# Tuning a nanobody against a DUF2693 protein

The target is a DUF2693 domain-containing protein. Its sequence is: MAIENRNQLSEIMNLAWQMVKRNGYTMSEALKVAWTNIKLLALLQKKIVEFYFKKTDGTLRQAFGTLKEGLIGEVKGTGRNLNDNLQVYWDTEKEEYRCFKKCNLVRFSK

The site spans helices, strands and loops, mixing hydrophobic side chains with charged and polar ones. The binder is a nanobody that starts as: QWQLVESGGGLVQAGGSLRLSCTASGFLIIVYSMGWYRQTAGNEREWVAAISYIGSTDYADSVKGRFTISRDNAKNTVYLQMNSLKPEDTAVYYCAASRGIFISEGHNMDYWGQGTPVTVSS

Co-folded model of the target and the binder:
């Protein structure tokens, strides 16, 4: 329990610092977005989640996605450039894996 | 089905180096925390190293400065670079994956590989 809490805070702080350094967020903004990412990840592993992120053109994208075993499709090839700034999810409407930049996450429905 | 397959184990002289690989199938390692554990006969598995889903790394004190965990998301593979090996590093090494965002000593992992033996001789 105590070890888990320290690891959780450390991961959240690291993610927030990445957003401060890379995306020009204040620490307050970065912490809010980092926590939203952590909470979304936990829900994605349990069910299909409705969430929203900013696209590169600034518009808001709604998505319905999951990472729950049994609901996700087959993993095929890894020709995409995936990095630690991206959150990957199975898009249930498009029936394929998609991703978004963690710094662009806005909100999700519980 | 979700699988982890380790490779790269073997016999090496003390002071030498070895690189272990762990390739995942059935899931993308970028969304999970990955770790390396080791076990000697008659003992519990011992945590060695971890890399979180955001790329943060951590190590057991006994291997800090000698071992490096890394990953290649395009190959869906995690590595353990083991340098300055000692006879006490002799063990079966296991790759593991966790759906939780936290990796710590004693944390239960959700998926395990079959293990790859490493023997370090004097």
């Amino acid at each position: 329990m105590a070890i888990e809490n320290r690891n959780q805070l450390s991961e959240i702080m690291n993610l927030a610092w990445q957003m401060v350094k890379r995306n020009g967020y204040t620490m307050s903004e970065a912490l809010k977005v980092a926590w939203t990412n952590i909470k979304l990840l936990a829900l994605l592993q349990k069910k299909i989640v409705e969430f929203y992120f900013k696209k590169t053109d600034g518009t808001l994208r709604q998505a319905f996605g999951t990472l729950k075993e049994g609901l996700i499709g087959e993993v095929k090839g890894t020709g995409r450039n995936l990095n630690d700034n991206l959150q990957v999810y199975w898009d249930t409407e498009k029936e394929e894996y998609r991703c978004f930049k963690k710094c662009n996450l806005v909100r999700f429905s519980k | 089905q979700w699988q982890l397959v380790e490779s790269g184990g073997g016999l090496v002289q003390a002071g030498g180096s070895l690189r272990l690989s762990c390739t995942a199938s059935g899931f993308l390692i970028i969304v999970y925390s990955m770790g390396w554990y080791r076990q000697t006969a008659g003992n519990e598995r011992e945590w060695v190293a971890a890399i979180s889903y955001i790329g943060s790394t951590d190590y057991a004190d006994s291997v800090k400065g000698r071992f490096t965990i890394s990953r290649d998301n395009a190959k869906n593979t995690v590595y353990l670079q083991m340098n300055s090996l000692k006879p006490e590093d002799t063990a079966v090494y296991y790759c593991a994956a966790s759906r939780g965002i936290f990796i710590s000593e004693g944390h239960n992992m959700d998926y395990w590989g079959q293990g790859t033996p490493v023997t370090v001789s004097s």

Numbering is sequential along each chain and follows no antibody scheme. Every structure and outcome here is a computed view of the interface, with nothing measured in a laboratory. Each step mutates the baseline, the best design so far.

## 1. Tyrosine 32 to arginine

Binder Tyr32, in CDR1, only grazes target Gln45 and Leu67. What does arginine do here?

The modelled interaction gets stronger, and the mutation joins the baseline. Arg32 hydrogen-bonds to target Gln45, probably because its long, flexible side chain brings a donor within reach of the amide.

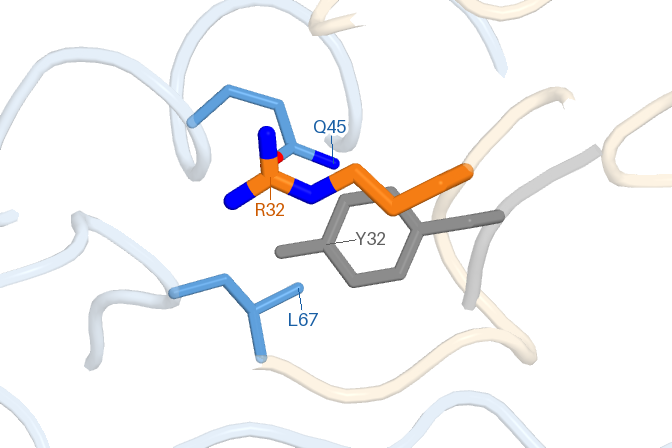
Tyrosine 32 to arginine near target Gln45 and Leu67, with the old side chain gray, the new one orange and target residues blue. Dashes in these pictures mark polar contacts in a single prediction; some don't hold up in repeat predictions, and the text doesn't count them.

## 2. Valine 31 to serine, isoleucine 103 to valine

Binder Val31 rests against target Leu41 and Leu67 and makes a backbone hydrogen bond to Gln45. In CDR3, Ile103 brushes target Ile3 and Glu11. What if both shrink?

Predicted affinity is about the same, so the baseline stands. Ser31 still meets target Leu41 and hydrogen-bonds to Gln87, perhaps offsetting lost packing. Val103 makes no lasting contact.

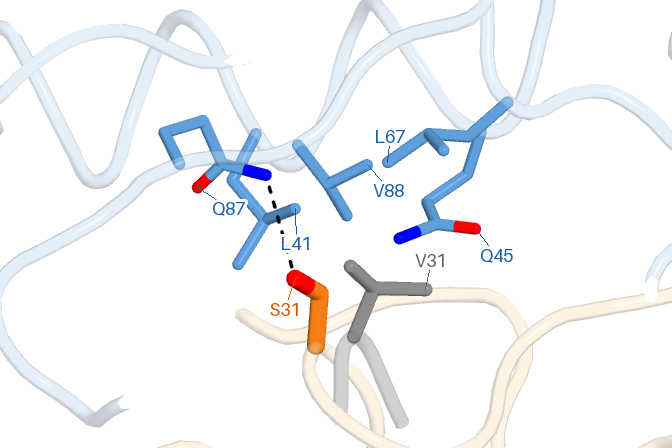
Valine 31 to serine, with target Leu41, Gln45, Leu67 and Gln87.

## 3. Histidine 107 to tryptophan

Binder His107, in CDR3, has no consistent target contact. Does a larger ring matter?

The modelled interaction hardly changes, and histidine stays. Trp107 also finds no steady partner, suggesting that this position lies outside the interface.

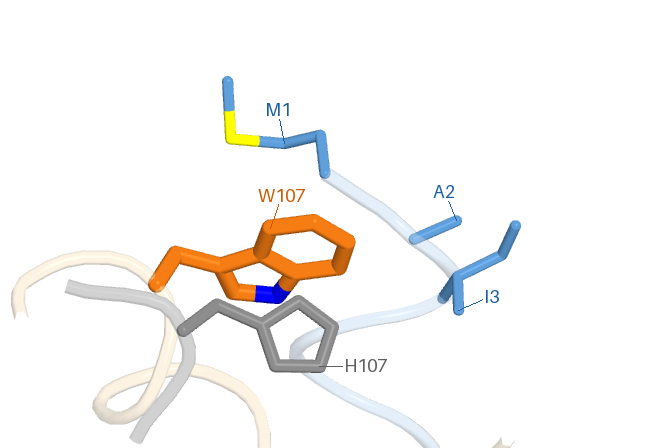
Histidine 107 to tryptophan, with target Met1, Ala2 and Ile3.

## 4. Serine 56 to threonine

Binder Ser56, in CDR2, lightly touches target Glu11 and Asn14. What does an extra methyl group do?

It leaves predicted affinity roughly level and is not kept. Thr56 packs against target Glu11 and hydrogen-bonds to Asn14, so added contacts do not guarantee a gain.

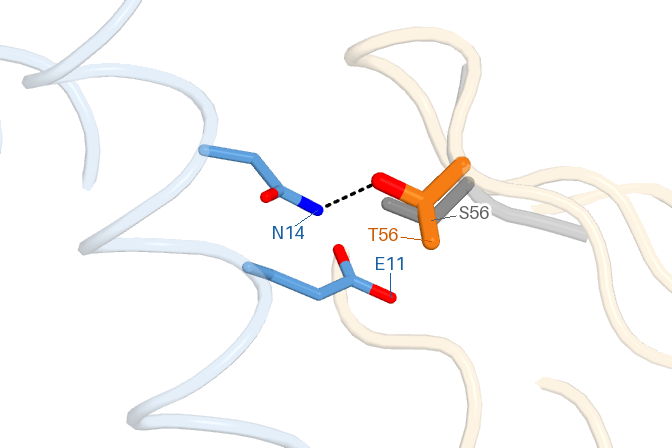
Serine 56 to threonine beside target Glu11 and Asn14.

## 5. Isoleucine 54 to proline

Binder Ile54, in CDR2, lies against target Glu11. How does proline fare?

The variant is predicted to bind far more weakly and is dropped. No reliable pose emerges. Proline restricts the backbone and lacks an amide hydrogen, so it may distort the loop.

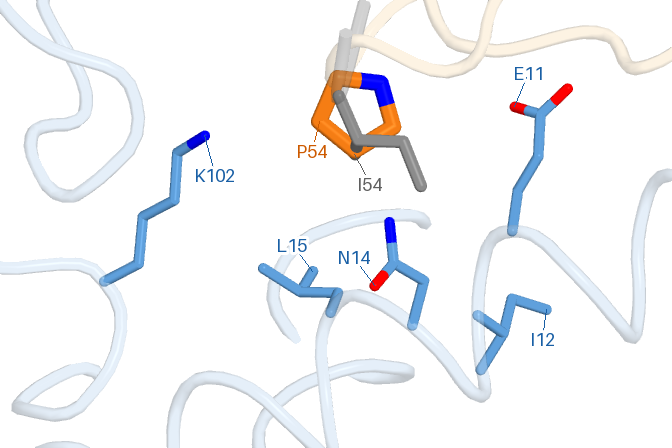
Isoleucine 54 to proline, overlaid on the baseline pose near target Glu11, Asn14 and Leu15.

## 6. Valine 31 to glutamine, isoleucine 101 to leucine

Binder Val31 contacts target Leu41, Gln45 and Leu67, while Ile101 in CDR3 sits on target Ile38 and Leu41. What follows from changing both?

Predicted affinity is much lower, and neither mutation is kept. The binder cannot be placed with confidence. A longer polar side chain or altered branching could disturb this hydrophobic patch, but their effects cannot be separated.

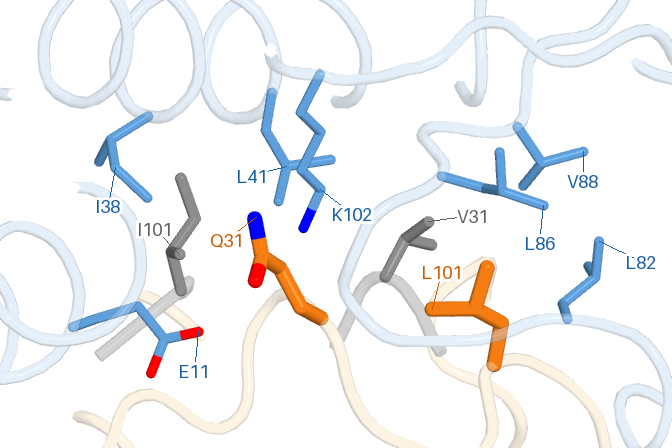
Valine 31 to glutamine and isoleucine 101 to leucine, with target Ile38, Leu41 and Val88.

## 7. Isoleucine 54 to arginine, serine 56 to alanine

Binder Ile54 leans on target Glu11, and binder Ser56 skims Glu11 and Asn14. What comes of adding a charge and removing a hydroxyl?

The modelled interaction is about as strong as before, so the baseline holds. Arg54 forms salt bridges with target Glu11 and Asp84, while Ala56 just reaches Glu11. Repulsion from target Lys102 and the loss of binder Arg71's bridge to Asp84 may cancel any benefit.

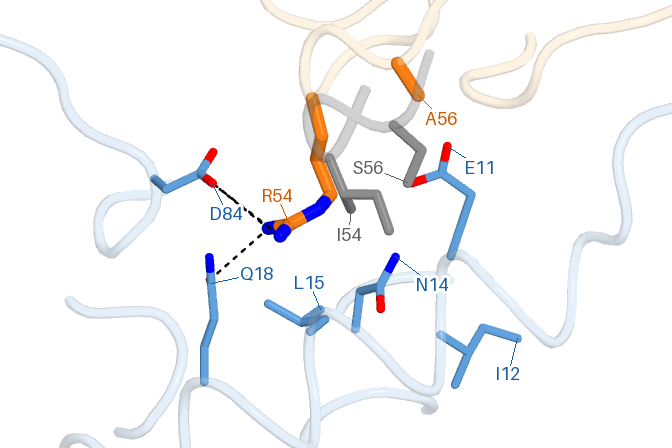
Isoleucine 54 to arginine and serine 56 to alanine, with target Glu11, Asn14 and Asp84.

## 8. Histidine 107 to leucine

Binder His107 still lacks a regular partner on the target. Does an aliphatic side chain make a difference?

Predicted affinity barely moves, and the baseline is unchanged. Leu107 only brushes target Ile3, again suggesting a peripheral position.

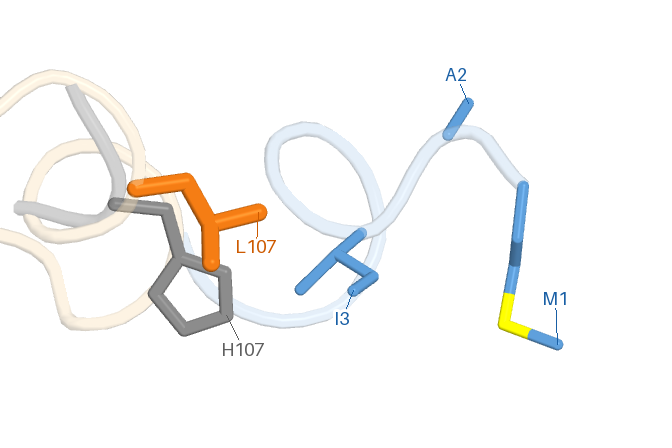
Histidine 107 to leucine, with target Met1, Ala2 and Ile3.

## 9. Isoleucine 103 to aspartate

Binder Ile103 makes glancing contact with target Ile3 and Glu11. What happens with an acid here?

The modelled interaction gets much weaker, so isoleucine stays. There is no dependable pose to inspect. Since valine is tolerated in step 2, repulsion from target Glu11 is a likelier cause than reduced size.

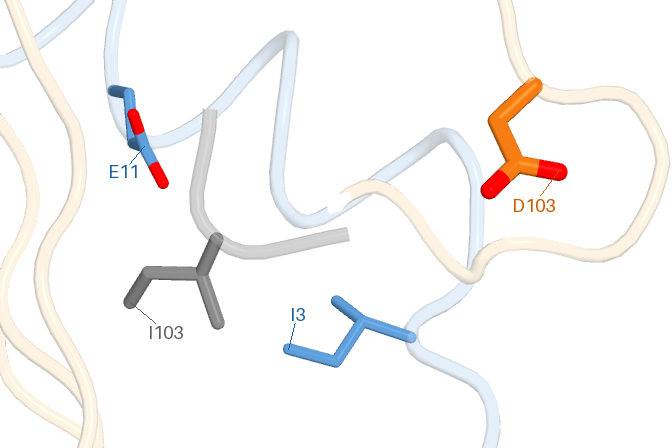
Isoleucine 103 to aspartate, overlaid on the baseline pose near target Ile3 and Glu11.

## 10. Tyrosine 53 to aspartate

Binder Tyr53, in CDR2, packs against target Ile38 and Leu41. What if a carboxylate replaces its ring?

Far weaker binding is predicted, and the mutation is discarded. The pose is uncertain, but a short, charged side chain is probably a poor cover for these hydrophobic residues.

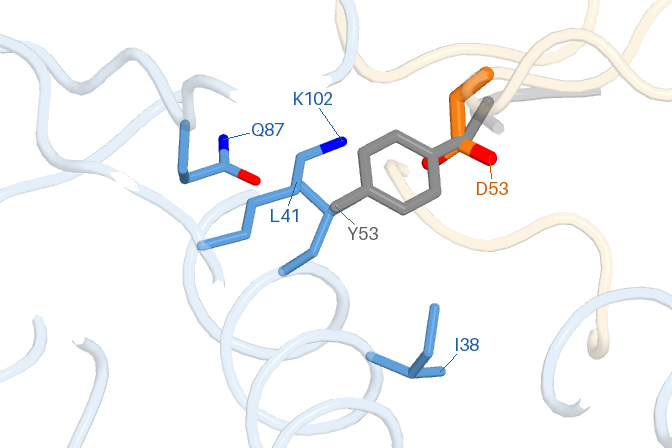
Tyrosine 53 to aspartate, overlaid on the baseline pose near target Ile38, Leu41, Gln87 and Lys102.

## 11. Isoleucine 54 to phenylalanine

Binder Ile54 packs only against target Glu11. How does an aromatic ring compare?

This design is predicted to bind far more tightly and becomes the baseline. Phe54 keeps target Glu11 and reaches Leu15 and Ile38, although binder Tyr53 gives up Ile38. Binder Ser56 and Ile103 also gain contacts with target Glu11. The broad ring likely fills the hydrophobic surface between the helices better.

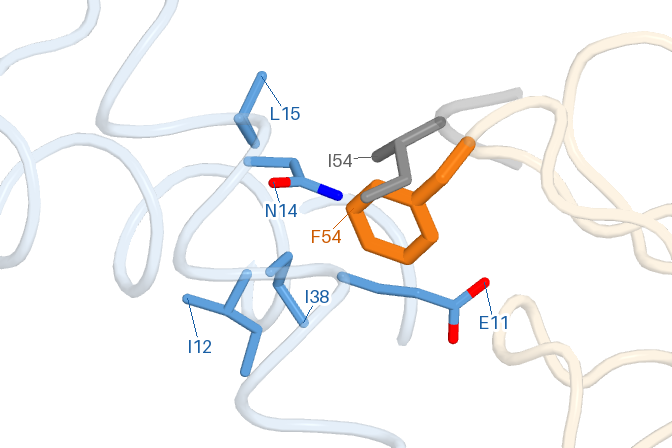
Isoleucine 54 to phenylalanine among target Glu11, Leu15 and Ile38.

## 12. Tyrosine 53 to histidine

Binder Tyr53 now rests on target Leu41 and hydrogen-bonds to Gln87 and Lys102. What does a smaller ring change?

Predicted affinity is similar, and tyrosine remains. His53 retains the packing on target Leu41 and the bond to Lys102. Taken with step 10, this suggests that a polar ring matters more than tyrosine itself.

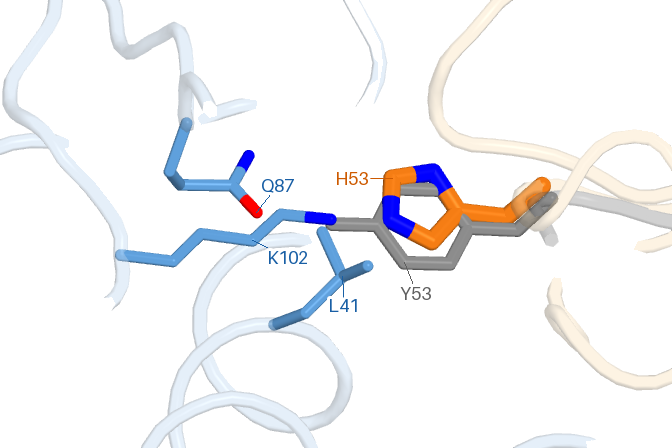
Tyrosine 53 to histidine, with target Leu41, Gln87 and Lys102.

## 13. Serine 52 to histidine

Binder Ser52, in CDR2, hydrogen-bonds to target Glu11. How does a larger polar residue behave?

The modelled interaction gets far weaker, and serine is retained. His52 presses against target Glu11 without the hydrogen bond, and the pose shifts. The ring seems too bulky to reproduce serine's geometry.

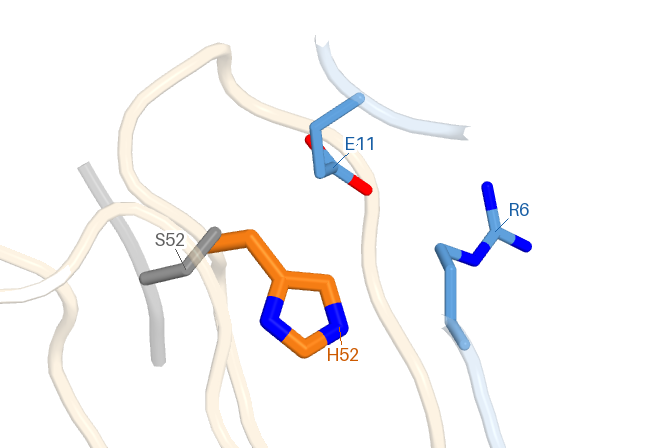
Serine 52 to histidine near target Arg6 and Glu11.

## 14. Phenylalanine 27 to isoleucine, arginine 99 to serine

In CDR1, binder Phe27 grazes target Ile72 and Val75. In CDR3, Arg99 skims target Gln45 and Glu69. What is the effect of trimming both?

Predicted affinity is higher, and both mutations enter the baseline. Ile27 packs against target Glu69 and Ser99 lightly touches Gln45, while binder Arg32 loses a salt bridge to Glu69. Removing loosely engaged bulk may ease the fit, but neither mutation can be credited alone.

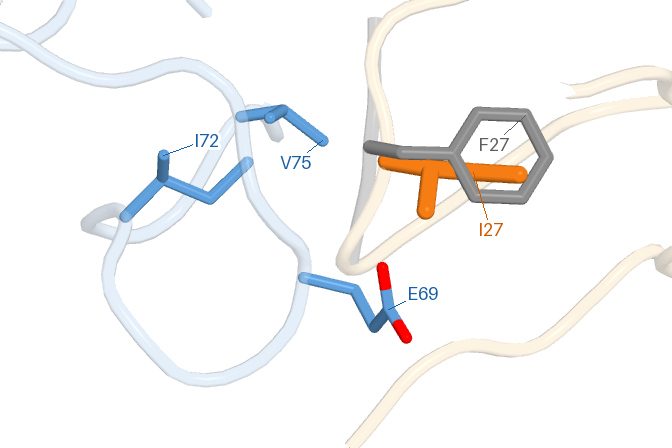
Phenylalanine 27 to isoleucine, with target Glu69, Ile72 and Val75.

## 15. Isoleucine 30 to phenylalanine

Binder Ile30, in CDR1, scarcely reaches target Val88. What does a bigger hydrophobic group do?

The modelled interaction stays about level, so the mutation is not adopted. Phe30 lies against target Thr78, Gly79, Leu82 and Val88. However, binder Leu28 loses target Tyr97 and binder Val31 loses target Leu41, possibly an even trade.

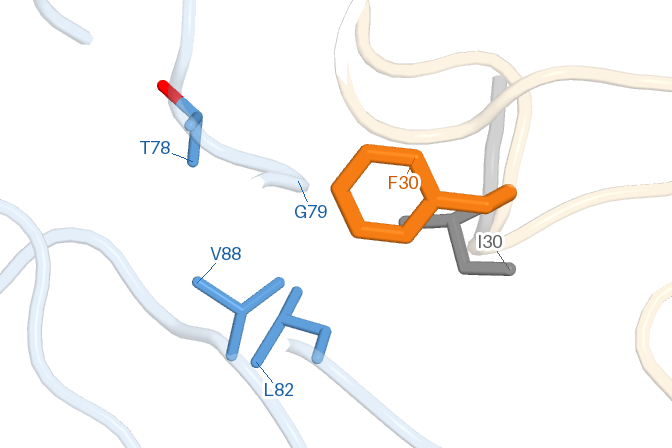
Isoleucine 30 to phenylalanine, with target Thr78, Gly79, Leu82 and Val88.

## 16. Phenylalanine 102 to glutamate

Binder Phe102, in CDR3, nestles among target Gln8, Glu11, Ile12 and Ile38. How does glutamate fare there?

Predicted affinity is far lower, and phenylalanine stays. The pose shifts, Glu102 merely brushes target Asn5 and Gln8, and binder Ile103 loses its hold on Glu11. Lost hydrophobic packing and repulsion from target Glu11 probably both contribute.

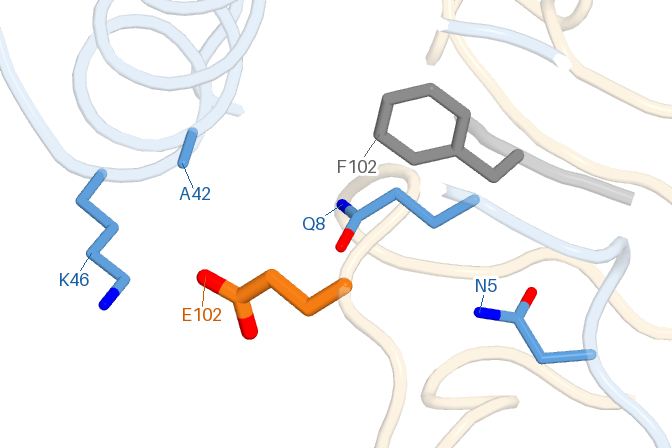
Phenylalanine 102 to glutamate near target Asn5 and Gln8, with the baseline binder overlaid on the variant's pose.

## What the target wants

The best design carries tyrosine 32 to arginine, isoleucine 54 to phenylalanine, phenylalanine 27 to isoleucine and arginine 99 to serine. It is predicted to bind far more tightly than the start, through a confidently modelled interface.

Its sequence is: QWQLVESGGGLVQAGGSLRLSCTASGILIIVRSMGWYRQTAGNEREWVAAISYFGSTDYADSVKGRFTISRDNAKNTVYLQMNSLKPEDTAVYYCAASSGIFISEGHNMDYWGQGTPVTVSS

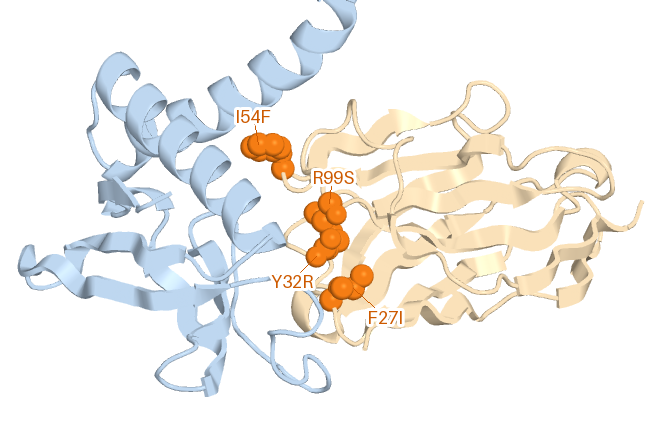
The whole complex, with the target pale blue, the binder pale orange and side chains that differ from the start as orange spheres.

The predictions favor hydrophobic cover for the target's helices: binder Phe54 over Leu15 and Ile38, Phe102 over Ile12 and Ile38, and Ile101 over Ile38 and Leu41. Binder position 53 suits a polar ring that meets both target Leu41 and Lys102.

Around this core, they favor a small hydrogen-bond donor at binder position 52 for target Glu11, arginine at 32 for target Gln45, and the pairing of binder Ile27 with Ser99. Binder positions 30, 56 and 107 tolerate the substitutions tried without a clear gain.

They argue against acids at binder positions 53, 102 and 103, proline at 54, a bulky ring at 52, and Gln31 combined with Leu101.